Student: The target is a Chloroflexota protein annotated as "large ribosomal subunit protein bL12 C-terminal domain-containing protein".

Target sequence: MSTDYELNSLRARIVELESRLNFLYKRLGIEYSDDPNVIDPRIIDLLKRGNKIEAIKIYRELTNTGLAEAKQAVERIEASLGL

Starting nanobody, numbered sequentially: QVQLVESGGGLVQAGGSLRLSCAASGNFLSIGVMGWYRQTPGSQRELVATIEIRGGNFAGNTNYVDSVKGRFTISGDNAKNTVYLQMSSLKPEDTAVYYCNLVQRSRLLGEYFDYWGQGTQVTVSS

Tutor: Every structure and effect on binding here is a model's prediction, not a measurement.

Student: Would Thr50 to Val, Val103 to Gly and Arg107 to Tyr together make the binder better?

Tutor: Probably not; it looks far worse, with no reliable pose. Originally, Thr50 touches target Pro41, Val103 meets target Ile44 and Leu81, and Arg107 forms a salt bridge with target Asp34. Glycine removes a hydrophobic side chain and tyrosine a charge, but neither can be blamed individually.

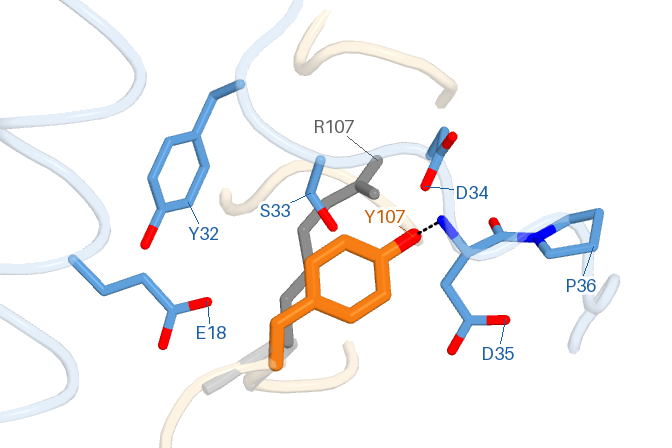
Arg107 to Tyr near target Glu18, Tyr32 and Asp34, with the old side chain gray, the new orange and target residues blue. Each close-up shows one of several predicted models, with close polar atoms joined by dashes; the text counts only contacts that most of the models share.

Student: What would you expect from Ser30 to Gly, Val103 to Tyr and Phe113 to Trp?

Tutor: Much weaker binding, likely. No convincing complex emerges. Ser30 in CDR1 only grazes the target, while in CDR3 Val103 fits against target Ile44 and Leu81, and Phe113 against target Val15. The larger rings may crowd these hydrophobic contacts.

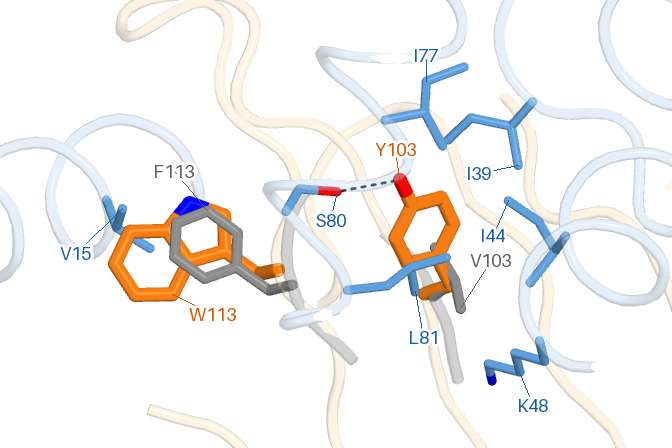
Val103 to Tyr and Phe113 to Trp, with target Val15, Ile44 and Leu81.

Student: Would Ser106 to Lys destabilise the complex?

Tutor: Yes, likely severely; no dependable pose remains. This CDR3 serine hydrogen-bonds to target Glu18, as do the backbones of the next two binder residues. Lysine complements glutamate's charge, but may be too long for such a close approach.

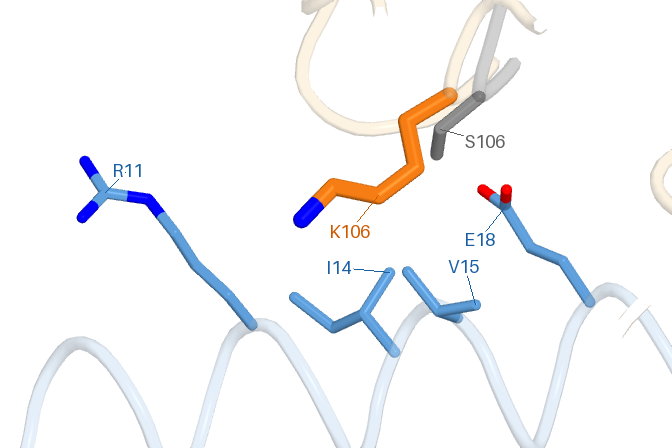
Ser106 to Lys beside target Glu18.

Student: Is Val103 to Leu neutral for binding?

Tutor: No, it's predicted to be detrimental. Leucine keeps target Ile44 and Leu81 and reaches Ile39 too, but binder Ile31 loses that same Ile39, and binder Asn101 loses its hydrogen bond to target Lys48. The extra bulk seems to displace its neighbours.

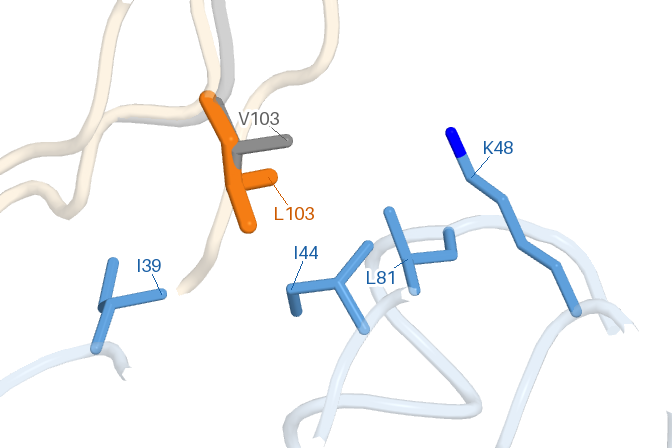
Val103 to Leu among target Ile39, Ile44 and Leu81.

Student: How do Phe28 to Asn, Asn57 to Gln and Tyr112 to Leu affect the bound state?

Tutor: It is predicted to be destabilised, and the pose becomes uncertain. Phe28 bonds to target Ser19 through its backbone, and Asn57 only skims target Lys26. Tyr112 in CDR3 spans target Ile39, Ile77, Ser80 and Leu81, so losing its broad ring is a plausible but unproven cause.

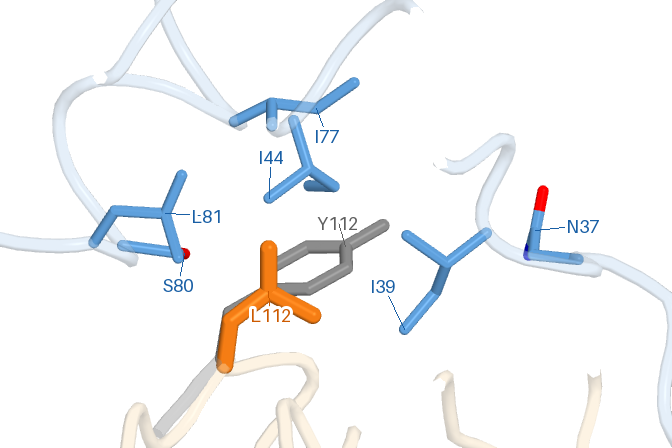
Tyr112 to Leu near target Ile39, Ile77, Ser80 and Leu81.

Student: How would you describe the impact of Val33 to Ile on binding?

Tutor: Positive, most likely. This CDR1 residue retains target Ile39 and Pro41 and adds Asp40, while binder Ile31 picks up target Asp35. One more carbon apparently fills spare room while preserving valine's branched shape. This becomes the best design so far, and the next steps build on it.

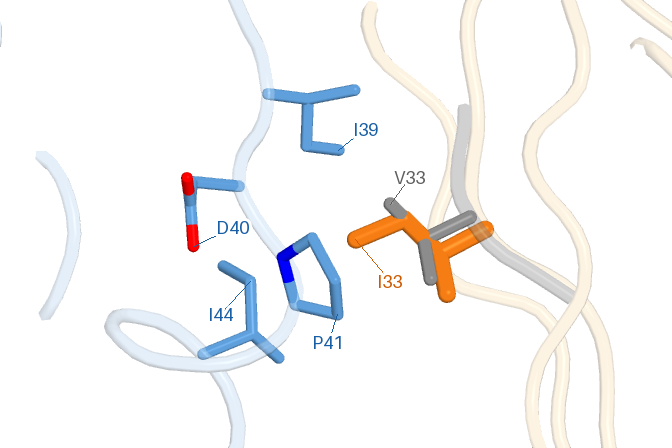
Val33 to Ile against target Ile39, Asp40 and Pro41.

Student: Would Gly56 to Trp, Tyr112 to Thr and Asp114 to Trp improve it?

Tutor: Probably not; it looks far worse and finds no credible pose. Gly56's backbone bond to target Lys26, Tyr112's hydrophobic contacts and Asp114's salt bridge with target Lys48 are all at stake, and their shares cannot be separated.

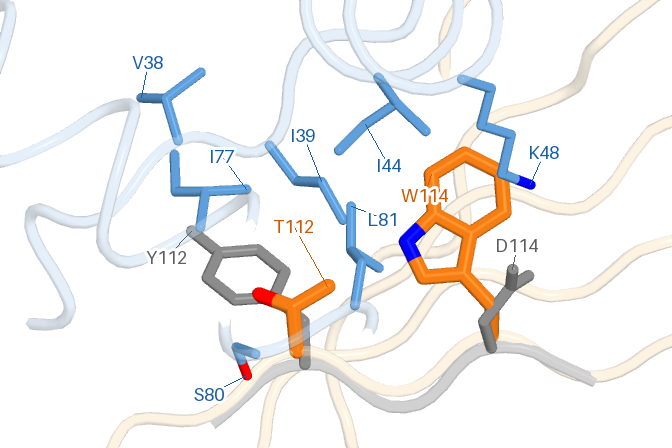
Tyr112 to Thr and Asp114 to Trp, laid onto the earlier design's pose near target Ile39, Lys48 and Leu81.

Student: What would you expect from Glu111 to Thr?

Tutor: Expect roughly unchanged binding. This CDR3 glutamate forms a salt bridge with target Arg11, whereas threonine merely brushes target Ser80. Perhaps water competes for those charges, leaving the bridge worth little. Glu111 stays.

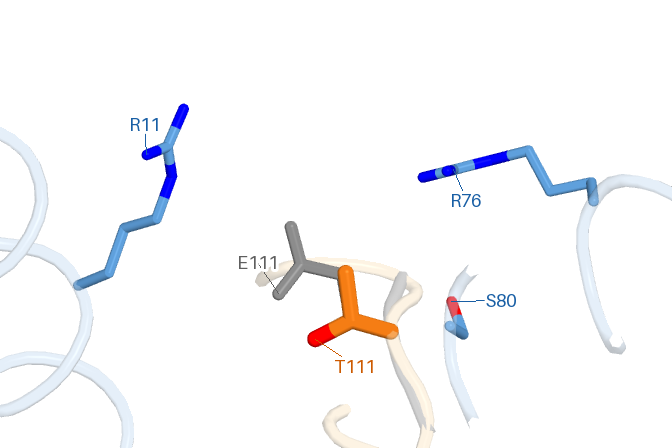
Glu111 to Thr, with target Arg11, Arg76 and Ser80.

Student: Would Gly55 to Glu destabilise the complex?

Tutor: Yes, it likely would. This CDR2 glycine has no lasting target contact, but glutamate brings a negative charge close to target Glu31, suggesting repulsion. Binder Ile31 also loses target Asp35.

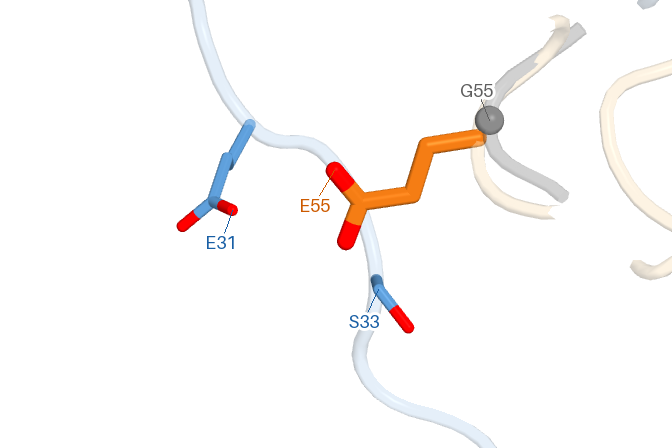
Gly55 to Glu near target Glu31 and Ser33.

Student: Are Gly26 to Gln, Asn101 to Asp and Leu108 to Ile neutral together?

Tutor: No, they're predicted to be beneficial. In CDR3, Asp101 turns a hydrogen bond with target Lys48 into a salt bridge, and Ile108 preserves leucine's contacts with target Ile14 and Glu18. In CDR1, Gln26 reaches target Glu16, Asn27 shifts to target Phe23, and Phe28 loses its bond to target Ser19. Binder Ser30 now touches target Ser33 and hydrogen-bonds to the backbone of target Asp34. This step cannot divide the credit, but all three mutations join Ile33 in the best design so far.

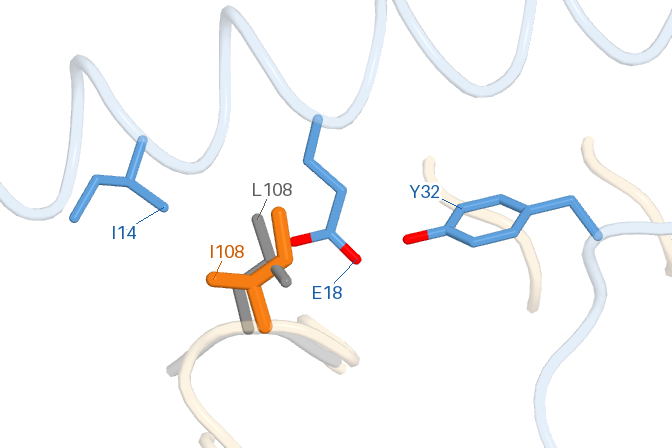
Leu108 to Ile beside target Ile14, Glu18 and Tyr32.

Student: How does Gly56 to Ile affect the bound state?

Tutor: It is strongly destabilised in the prediction. Isoleucine touches target Lys26 and Glu31, but glycine's backbone hydrogen bond to Lys26 disappears, as do binder Ser30's contacts with the target loop. CDR2 may need a backbone shape that glycine adopts more easily.

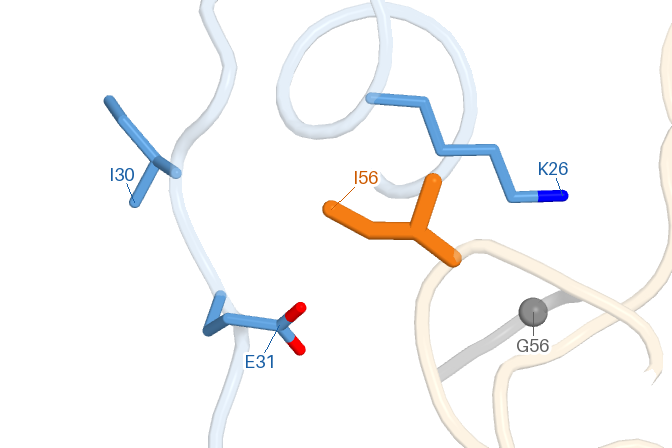
Gly56 to Ile near target Lys26 and Glu31, with the old binder laid onto the new pose.

Student: What is the impact of Ser30 to Asp?

Tutor: Very negative, most likely. Serine's hydrogen bond to the backbone of target Asp34 gives way to a like charge beside that residue, and binder Arg105 and Tyr112 lose target Val38. Repulsion from this acidic loop is the natural inference.

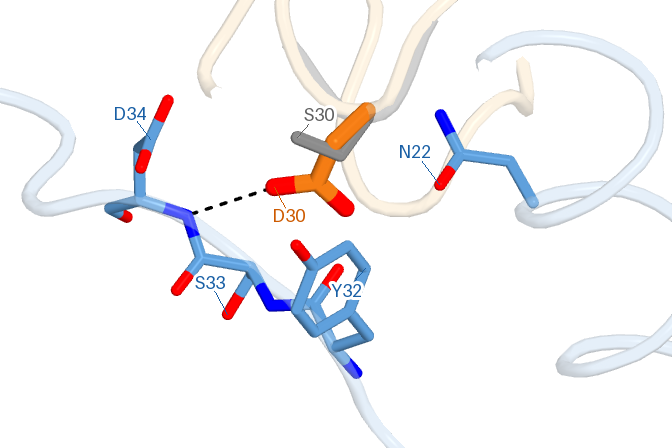
Ser30 to Asp near target Ser33 and Asp34.

Student: Would Leu29 to Tyr make the binder better?

Tutor: Probably not; it looks far worse. Both side chains meet Val15, Glu18 and Ser19 on the target helix, so those contacts don't explain it. The ring may push CDR1 aside: binder Gln26 loses target Glu16 and binder Ser30 its hydrogen bond, although new bonds to target Lys26 form elsewhere.

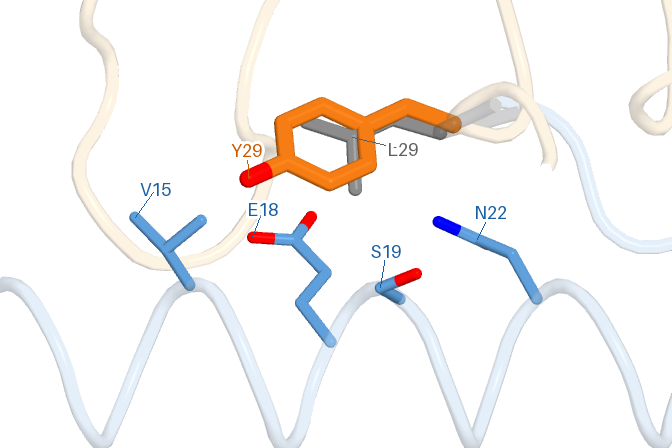
Leu29 to Tyr against target Val15, Glu18 and Ser19.

Student: What would you expect from Val103 to Ala?

Tutor: Weaker binding, likely. Alanine hardly reaches target Ile44 and Leu81, which valine contacts well, and surrounding contacts rearrange. Since leucine also fares worse, this spot seems to suit valine's intermediate size.

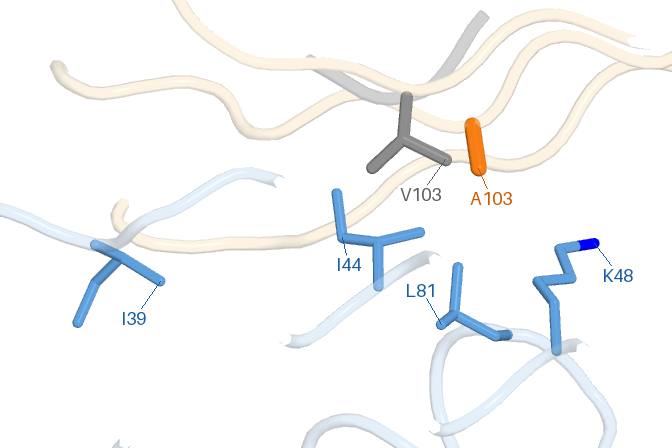
Val103 to Ala near target Ile44, Lys48 and Leu81.

Student: Would Gln26 to Gly, Ser30 to Pro and Asp101 to Asn destabilise the complex?

Tutor: Yes, likely by a lot. Glycine gives up target Glu16, and asparagine reduces the salt bridge with target Lys48 to a hydrogen bond. Proline, unable to donate a hydrogen bond, leaves target Ser33 and Asp34 for Asn22 and Tyr32. Any of the three could contribute.

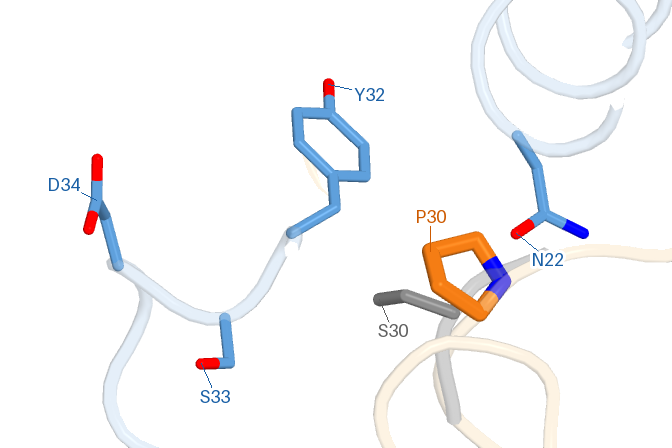
Ser30 to Pro, with target Asn22, Tyr32, Ser33 and Asp34.

Student: Is Asp101 to Asn neutral on its own?

Tutor: No, it's predicted to be detrimental, though less so than that trio. Asparagine still hydrogen-bonds to target Lys48, but the salt bridge goes, along with binder Ser30's loop contacts. The two side chains are similar in size, so the charge probably accounts for some of the earlier gain.

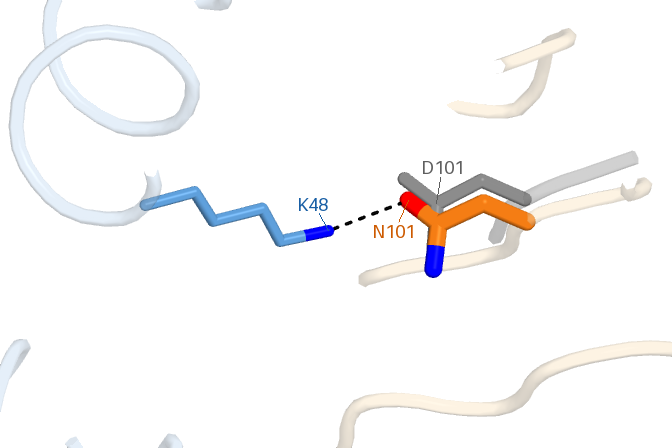
Asp101 to Asn beside target Lys48.

Student: How does Phe113 to Trp alone affect the bound state?

Tutor: It is predicted to be destabilised. Tryptophan keeps target Val15 and adds Arg11, yet binder Gln26 loses target Glu16, binder Glu52 loses target Pro41, and binder Ser30's hydrogen bond breaks. The larger ring may shift how the nanobody sits.

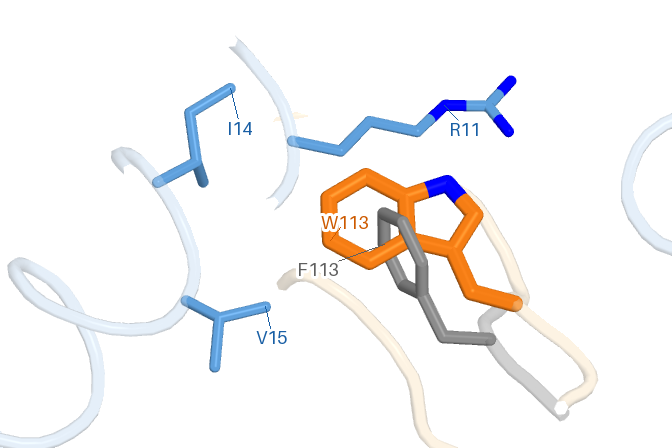
Phe113 to Trp near target Arg11, Ile14 and Val15.

Student: Which design is best overall?

Tutor: The one combining Gly26 to Gln, Val33 to Ile, Asn101 to Asp and Leu108 to Ile. It is predicted to be far better than the start, with moderate confidence in its interface.

Final sequence: QVQLVESGGGLVQAGGSLRLSCAASQNFLSIGIMGWYRQTPGSQRELVATIEIRGGNFAGNTNYVDSVKGRFTISGDNAKNTVYLQMSSLKPEDTAVYYCDLVQRSRILGEYFDYWGQGTQVTVSS

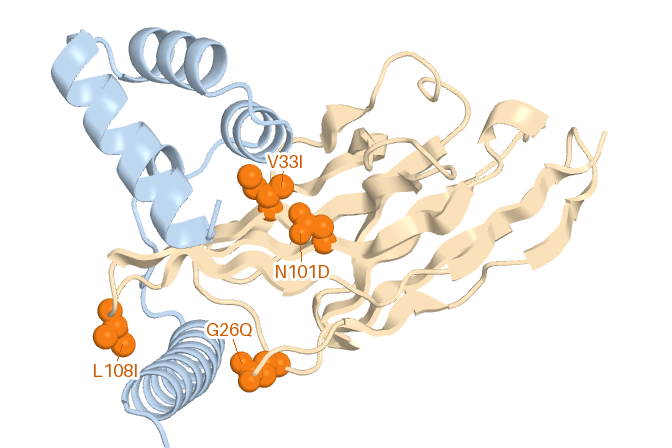
The final complex, with the target pale blue, the binder pale orange and side chains that differ from the start as orange spheres.

Student: So what does this target want from a binder?

Tutor: The predictions favor closely fitted hydrophobic side chains: binder Ile33 against target Ile39 and Pro41, Val103 against target Ile44 and Leu81, and Leu29 and Phe113 against target Val15. Binder Tyr112 also covers much hydrophobic surface, though it is never changed alone.

They favor negative charge facing target Lys48, from binder Asp101 alongside Asp114, whereas the bridge to target Arg11 looks dispensable. Small binder residues suit the close hydrogen bonds: Ser106 to target Glu18, Ser30 to the backbone of target Asp34, and Gly56 to target Lys26.

They disfavor acidic side chains at binder positions 30 and 55, beside the target's acidic loop, extra bulk at 29, 56, 103, 106 and 113, and shrinking 103. A larger residue that gains a contact can still cost more elsewhere.